Engineer: The target is 5-formyltetrahydrofolate cyclo-ligase from Chlamydia: MTDPKIEKSALRKLFISIRRDLSEERKHEASSAVASFVRSFSKESVVLSFVSFNHEIDMQEANRILIQKCTLALPKIDQENLYPVLIPSIDDLISVVHPKDPFSKQTPISSDKITHVLVPGLAFDQQGYRLGYGHGFYDRWLAQHPYPSIRTIGIGYCEQKIDRLPQESHDIPLSQIYLC

The starting nanobody, numbered sequentially along its chain, is: EVQLVESGGGVVQPGGSLRLSCAASGFTFSTGIMYWYRQAAGIERELIASINGAGITYYVKSVKGRFTISRDNSENTMYLQMNSLRAEDTGLYYCAKQIVRILYPGGPPEEPKYYWGQGTLVTVSS

Predicted structure:
């Protein structure tokens, strides 16, 4: 029986390669699809999104739409913890994306106000499980905030789909996965 | 096929206790998130408690401190221990599991979908 941690490590290498090798056309298609997806959110939504890195789907346009349409929060990582912080304007988004001192002026938002969490990952399966980078920030945050009112949505390329990820007892499934 | 079967409902006086069970099959119970909902006459189902695969629990304010959700992964069974019952707790109690949905561009806006049990009736009356 293969250890789930060893199997996950191998899958991370594979999916990092797959995501890196996507064409620019595919990357553009995916970023446009996510921008269109977030237009469907209501004005009452409070969305914990993310700032893209390492060949993640580019969230710049989606995050601009979220600020204009509803309430945007972004994750601040402080040591081992993830804290949602409110991003009320385009200027605040720019300061976070291009930081001299990221999140220094941003206000934390209570997790019980969040309606949607958009979650990056390396792979997603049909059971709602996500393969992350191995740091556990999202898994710990999701475990600590099991509010049923929060829709947890994985955001990824279609190429990041796998039938079944190896599971560990502490893995937290997402409620939805959007594949572009 | 996912199946959820509630049991343990009944008639109890105010201040009494009941223990509900939800027998689950057709999915990986040990890693899933499970919920208890209730529905009083004439109102929408309301969430009352949840438990995730790590055993972390959530309770709405009206039941916190009185109700305890738990799970036994070896028996694929979730429980709801209800203490200090009040007339307002009367209703049909459902266990639920959220359906994971894979969405693609051009699809309709999503709403959460759930598998539901048939419910077990709890009546709190003197």
């Amino acid at each position: 029986m293969t250890d789930p941690k060893i199997e996950k490590s191998a899958l991370r290498k594979l999916f990092i390669s797959i995501r890196r090798d996507l064409s620019e056309e595919r990357k553009h298609e995916a970023s446009s699809a996510v921008a269109s997806f977030v237009r469907s959110f209501s004005k009452e939504s409070v969305v914990l999104s993310f700032v893209s890195f390492n060949h993640e789907i580019d969230m710049q346009e989606a995050n601009r739409i979220l600020i204009q349409k509803c309430t945007l929060a972004l994750p601040k990582i402080d040591q081992e913890n993830l804290y949602p912080v409110l991003i009320p304007s385009i200027d605040d988004l720019i300061s976070v994306v291009h930081p001299k001192d990221p999140f220094s002026k941003q206000t934390p938002i209570s997790s019980d106000k969040i309606t949607h969490v958009l979650v990056p990952g390396l792979a997603f399966d049909q059971q709602g499980y996500r393969l992350g980078y191995g740091h556990g920030f999202y898994d710990r945050w999701l475990a600590q905030h099991p509010y049923p009112s929060i829709r947890t949505i994985g955001i990824g390329y279609c190429e990041q789909k796998i039938d079944r990820l190896p599971q560990e007892s502490h893995d937290i499934p997402l409620s939805q996965i959007y594949l572009c | 096929e996912v199946q959820l079967v509630e049991s343990g409902g009944g008639v109890v006086q105010p201040g009494g206790s009941l223990r509900l069970s939800c027998a689950a099959s057709g999915f990986t119970f040990s890693t899933g998130i499970m919920y208890w909902y209730r529905q009083a006459a004439g109102i929408e189902r309301e969430l009352i408690a949840s438990i995730n695969g790590a055993g972390i629990t959530y309770y709405v304010k009206s039941v916190k401190g009185r109700f305890t959700i738990s799970r036994d992964n070896s028996e694929n069974t979730m429980y709801l221990q209800m203490n200090s019952l009040r007339a307002e707790d009367t209703g049909l109690y459902y266990c639920a599991k959220q359906i994971v949905r894979i969405l693609y561009p051009g699809g309709p806006p999503e709403e959460p979908k759930y598998y539901w049990g048939q419910g077990t009736l709890v009546t709190v009356s003197s």

Analyst: All the structures and binding effects here are computed predictions, not laboratory measurements.

Engineer: What does E110Q do in the binder's CDR3?

Analyst: Glu110 only grazes the target's Gln176, and computed binding stays about level with the mutation. Gln110 hydrogen bonds to Gln176 through its backbone, and a few contacts appear elsewhere, but the charge here seems to matter little. The parent sequence stays.

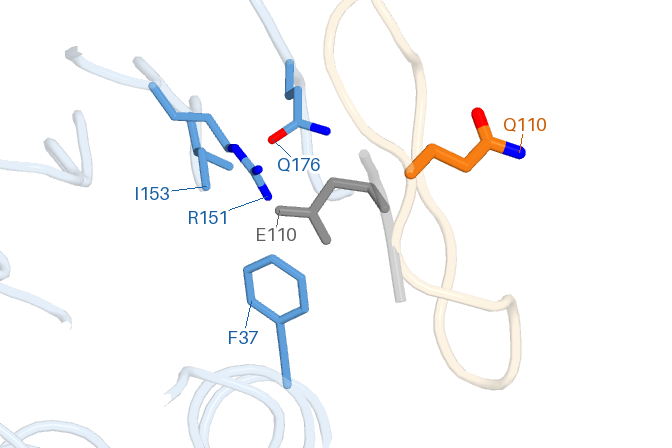
E110Q with target Phe37, Arg151, Ile153 and Gln176, showing the old side chain in gray, the new in orange and the target's residues in blue. In every panel, a dashed line is a polar contact in that particular model; only those that persist from model to model count as bonds in the text.

Engineer: And T57V, in CDR2?

Analyst: Thr57 brushes target Pro146. The mutant is predicted to bind about as well and is not kept. Valine finds no lasting contact, suggesting this position contributes little.

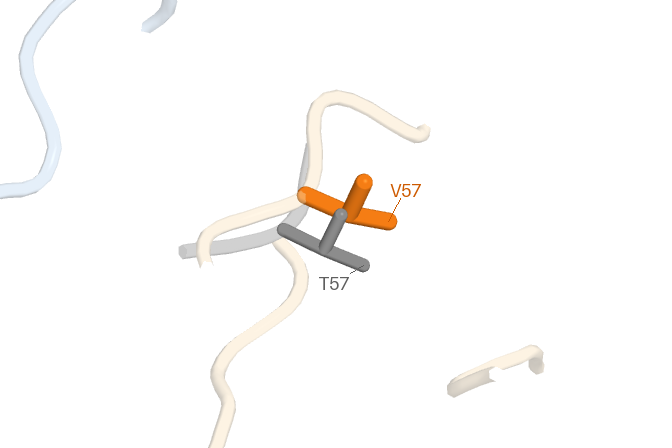
T57V, with no target residue near enough to draw.

Engineer: What about G53N/E110Q?

Analyst: Gly53 in CDR2 scarcely meets target Ser169, and Glu110 grazes target Gln176. The modelled interface improves, making this the parent sequence. Asn53 hydrogen bonds to the target backbone at Ser169 and Asp171, while Gln110 again bonds to Gln176. Since E110Q alone is neutral, Asn53 probably makes the difference, reaching polar groups that glycine cannot.

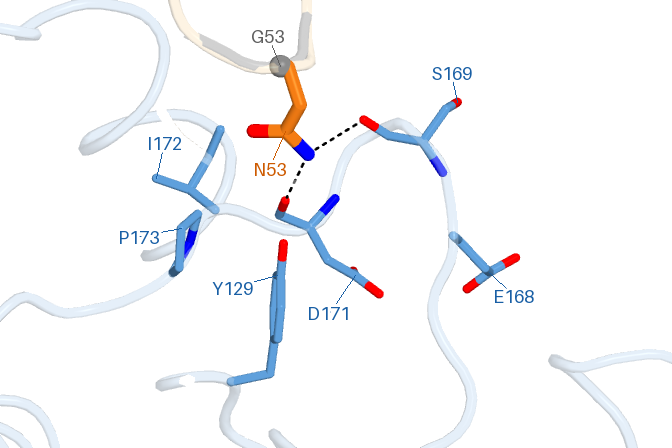
G53N with target Tyr129, Ser169, Asp171 and Pro173.

Engineer: How does N53Y compare?

Analyst: It replaces the asparagine bonded to target Ser169 and Asp171, and computed binding goes down sharply. Tyr53 lies against target Ser169, His170 and Ile172 and bonds to the His170 backbone. The ring may be too bulky for this loop, its packing a poor trade for the earlier bonds. Asn53 stays.

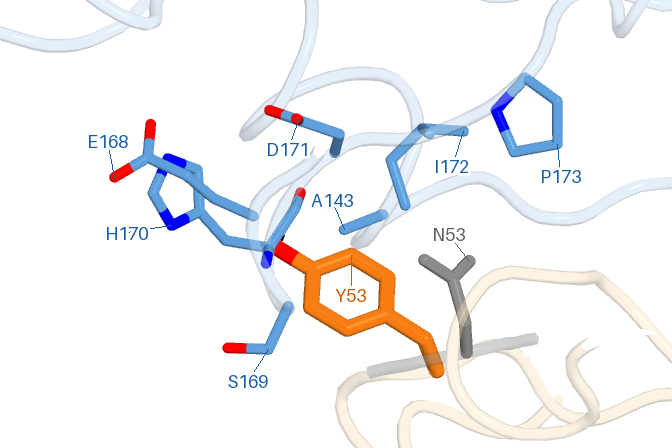
N53Y with target Ser169, His170, Asp171 and Ile172.

Engineer: What happens with P109G in CDR3?

Analyst: Pro109 lightly touches target Ser40. The mutant is a poorer predicted binder, so proline stays. Gly109 has no stable contact, and binder Ile33 loses its packing against target Pro173. Glycine probably loosens a loop that proline holds in shape.

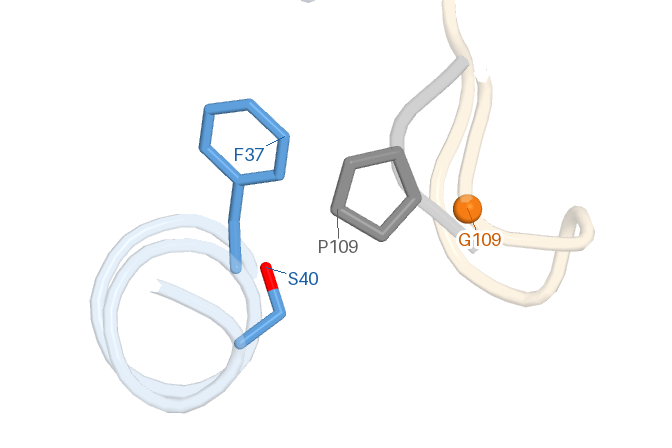
P109G with target Phe37 and Ser40.

Engineer: And R101Y, in the same loop?

Analyst: Arg101 pairs its backbone with those of target Ser175 and Ile177. The mutation is predicted to diminish binding and is dropped. Tyr101 keeps only the Ile177 bond, and binder Asn52 and Asn53 lose their bonds to target Ala143 and Ser169. The ring may shift how the nanobody sits, so a side chain can matter even where the backbone does the bonding.

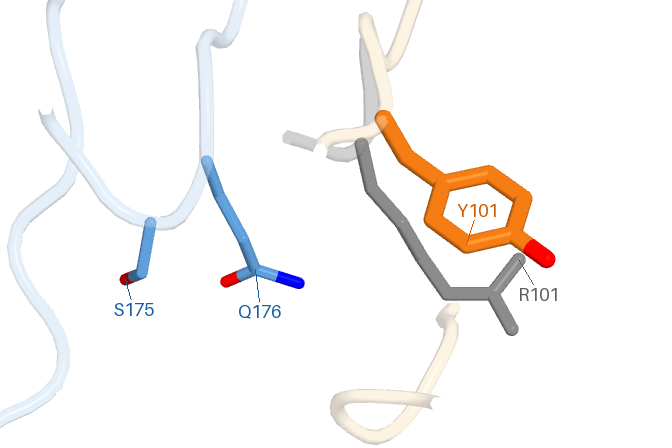
R101Y with target Ser175 and Gln176.

Engineer: What does P112G do?

Analyst: Pro112 in CDR3 rests against target Arg151. The modelled interface deteriorates greatly, and the parent sequence stands. Gly112 merely skims target Ser175 and Gln176. Removing the ring likely costs both packing and rigidity next to binder Glu111, which forms a salt bridge with Arg151.

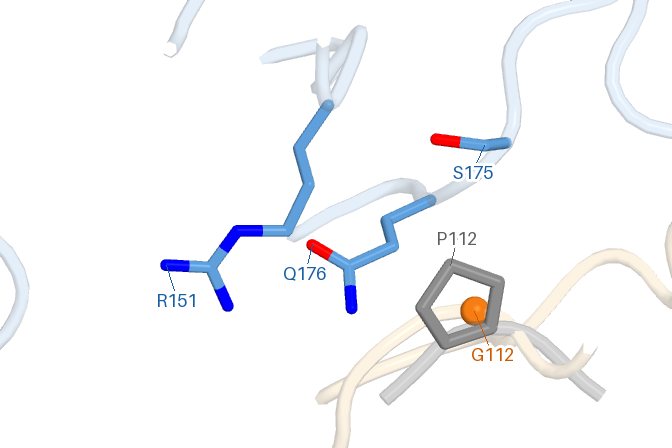
P112G with target Arg151, Ser175 and Gln176.

Engineer: How about G32N, in CDR1?

Analyst: Gly32 makes faint contact with target Tyr129. This mutant is predicted to bind better and becomes the parent sequence. Asn32 touches Tyr129 just as faintly, so the contacts don't explain the gain.

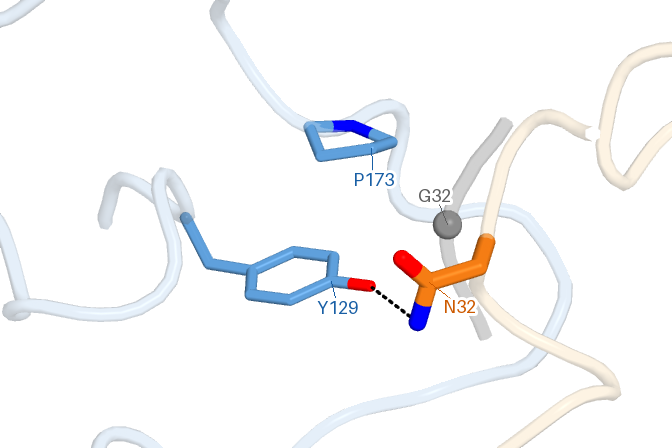
G32N with target Tyr129 and Pro173.

Engineer: And A54I, in CDR2?

Analyst: Ala54 just reaches target Ala143. Computed binding goes down, so alanine stays. Ile54 packs against Ala143, but binder Ile56 loses its own contact there. The branched side chain may simply displace a useful neighbour.

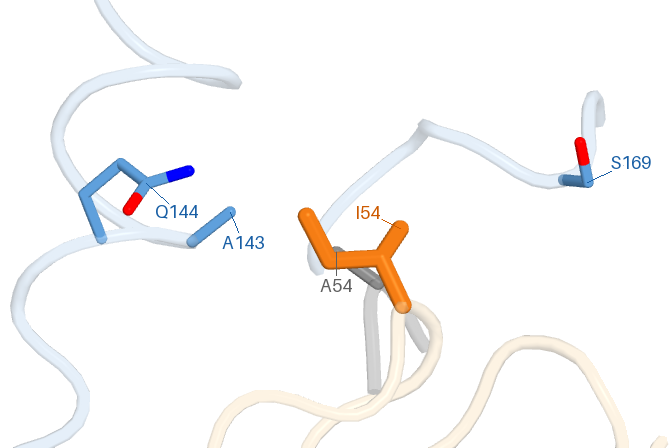
A54I with target Ala143, Gln144 and Ser169.

Engineer: What about I102Q, in CDR3?

Analyst: Ile102 nestles against target Ile177 and Leu179. The mutant is predicted to bind worse and is set aside. Gln102 hardly touches target Lys161 and Ile177, and binder Leu103 loses its backbone bond to Leu179. A polar amide seems ill suited to this hydrophobic patch, where packing may also steady the backbone pairing.

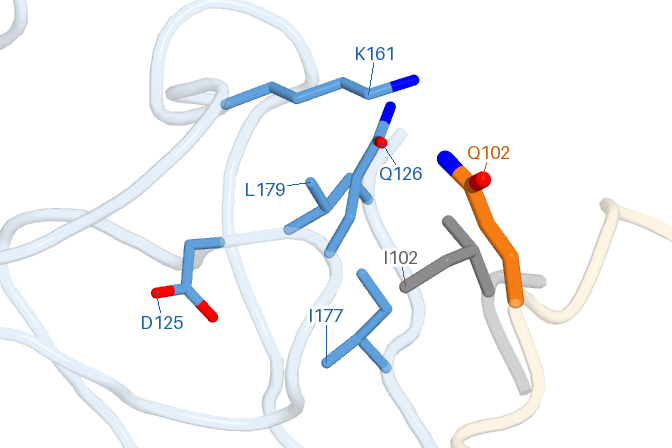
I102Q with target Lys161, Ile177 and Leu179.

Engineer: How does S50Y/I99M fare?

Analyst: Ser50 in CDR2 grazes target Pro146, and Ile99 in CDR3 grazes target Ser175. This is a far poorer predicted binder and is not kept. Tyr50 bonds to the Pro146 backbone and packs along target Pro146, Tyr147 and Pro148, while Met99 stays marginal. Meanwhile, binder Thr31 loses hydrogen bonds to target Tyr129 and Gln167, and binder Ile33 leaves target Pro173. Added bulk may pry CDR1 away, though neither mutation can be blamed individually.

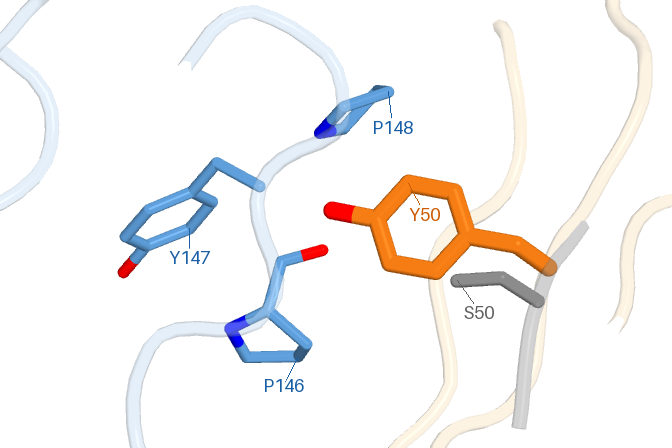
S50Y with target Pro146, Tyr147 and Pro148.

Engineer: And I33P/N53S?

Analyst: Ile33 in CDR1 leans on target Pro173, and Asn53 bonds to target Ser169 and Asp171. The modelled interface deteriorates, so the parent sequence stays. Pro33 still meets Pro173, while Ser53 keeps only the Asp171 bond. Either a constrained CDR1 or the lost bond could be responsible.

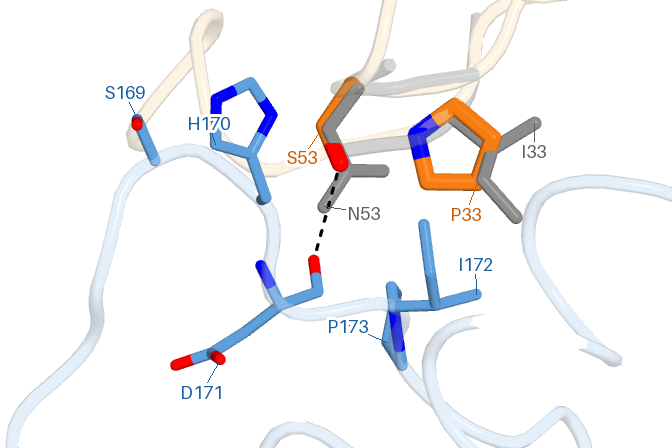
I33P/N53S with target Ser169, Asp171 and Pro173.

Engineer: What does N53S do alone?

Analyst: Starting from the same Asn53 bonds, computed binding is essentially unchanged, and asparagine stays. Ser53 again bonds only to target Asp171, which apparently suffices. That points to Pro33 as the problem in the pair, perhaps because it restricts the backbone.

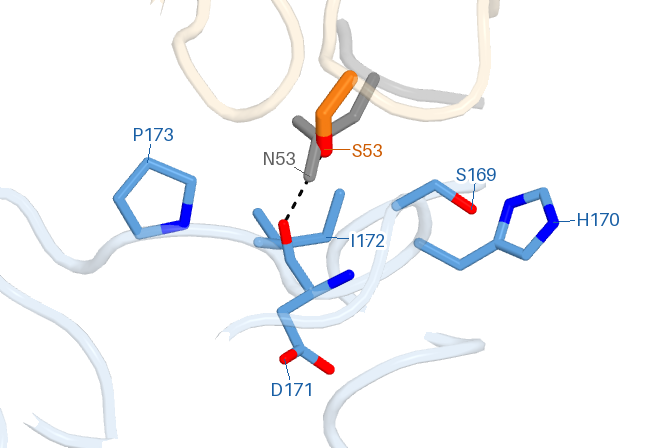
N53S with target Ser169, His170 and Asp171.

Engineer: What about G107E, in CDR3?

Analyst: Gly107 has no consistent target contact. The mutation is predicted to boost binding and joins the parent sequence. Glu107 only brushes target Phe37 and Tyr178, so the contacts offer no clear reason. Binder Val100 loses its packing against target Gln176 and Ile177, as in several poorer mutants, suggesting those contacts are dispensable.

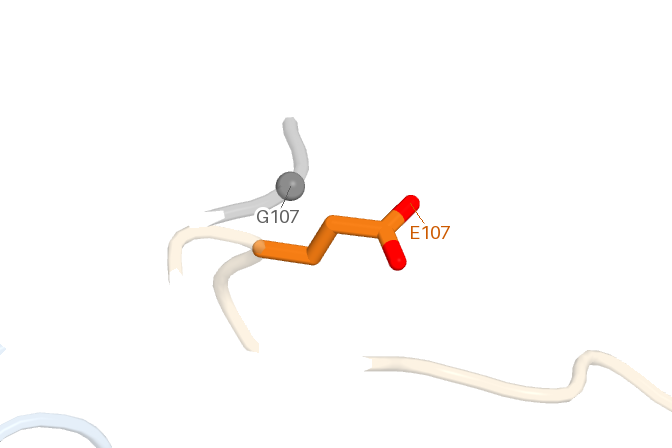
G107E, with no target residue within drawing range.

Engineer: How does N53S/A54R compare?

Analyst: Asn53 bonds to target Ser169 and Asp171, and Ala54 grazes target Ala143. The mutant is a comparable predicted binder and is not adopted. Ser53 keeps the Asp171 bond, while Arg54 lies against target Arg140, Ala143 and His170 and bonds to the His170 backbone. Flexible arginine may fit where branched isoleucine crowds, but its extra contacts bring no evident gain.

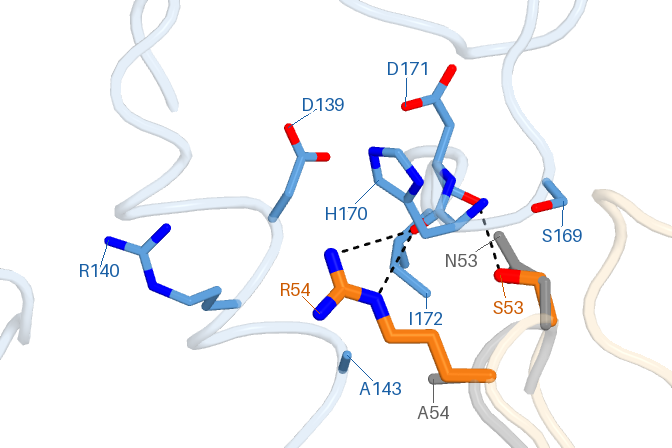
N53S/A54R with target Arg140, Ala143, His170 and Asp171.

Engineer: And N53S alone, now with Glu107 present?

Analyst: Asn53 still bonds to target Ser169 and Asp171 beforehand. The modelled interface holds steady, as does the parent sequence. Ser53 retains the Asp171 bond, and binder Asn52 gains packing against target Ile172. A small polar residue again seems enough.

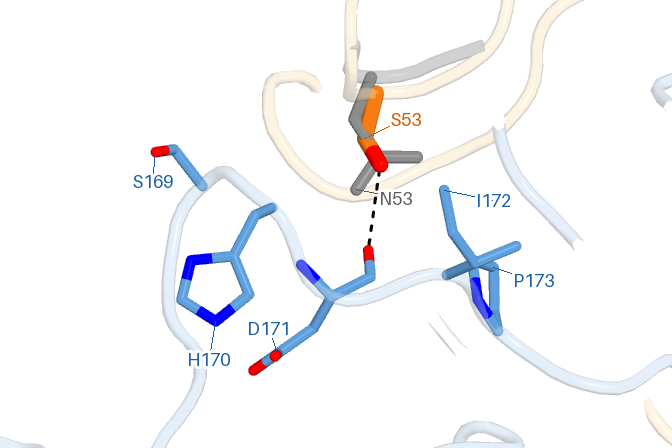
N53S with target Ser169, Asp171 and Ile172.

Engineer: What does K113Q do?

Analyst: Lys113 in CDR3 makes no persistent target contact. Computed binding hardly moves, and lysine stays. Gln113 makes none either, so this charge probably matters little to the interface.

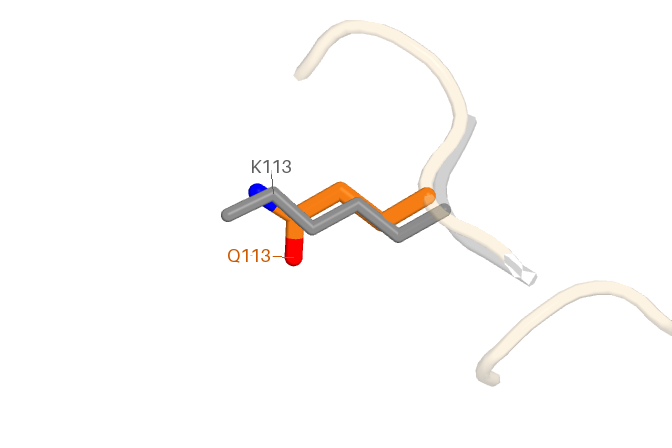
K113Q, with no target residue close enough to show.

Engineer: Which sequence comes out best overall?

Analyst: The one carrying G32N/G53N/G107E/E110Q. It has a confidently modelled interface and is predicted to bind far better than the start: EVQLVESGGGVVQPGGSLRLSCAASGFTFSTNIMYWYRQAAGIERELIASINNAGITYYVKSVKGRFTISRDNSENTMYLQMNSLRAEDTGLYYCAKQIVRILYPGEPPQEPKYYWGQGTLVTVSS

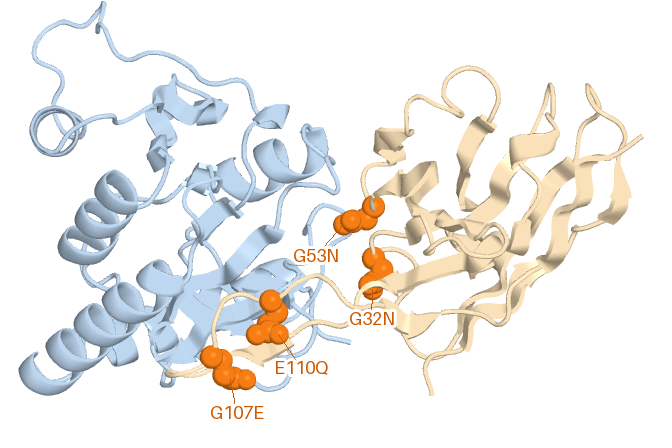
The final complex, with the target in pale blue, the binder in pale orange and the side chains that differ from the start as orange spheres.

Engineer: What does this target want from a binder?

Analyst: The predictions favor a CDR3 whose backbone, at Arg101 and Leu103, pairs with target Ser175, Ile177 and Leu179. Hydrophobic side chains support that pairing: binder Ile102 against target Ile177 and Leu179, and binder Leu103 against target Phe37 and Tyr178. They also favor prolines at binder positions 109 and 112. In the final model, Pro109 rests on target Phe37, Ser40 and Phe41, while binder Glu111 and Pro112 engage target Arg151.

In CDR2, they favor a small polar residue at 53, asparagine or serine, bonding to the target's Asp171 backbone. Binder Ile56 and Tyr58 cover the target from Ala143 to Pro148, and in CDR1, Thr31 and Ile33 hold target Tyr129, Gln167 and Pro173. Binder Asn32 and Glu107 are preferred for reasons the contacts leave open.

The predictions disfavor swapping those prolines for glycine, along with glutamine at binder position 102, tyrosine at 53 or 101, isoleucine at 54, the S50Y/I99M pair and probably proline at 33. Larger side chains often add local contacts yet lower computed binding when established contacts are lost.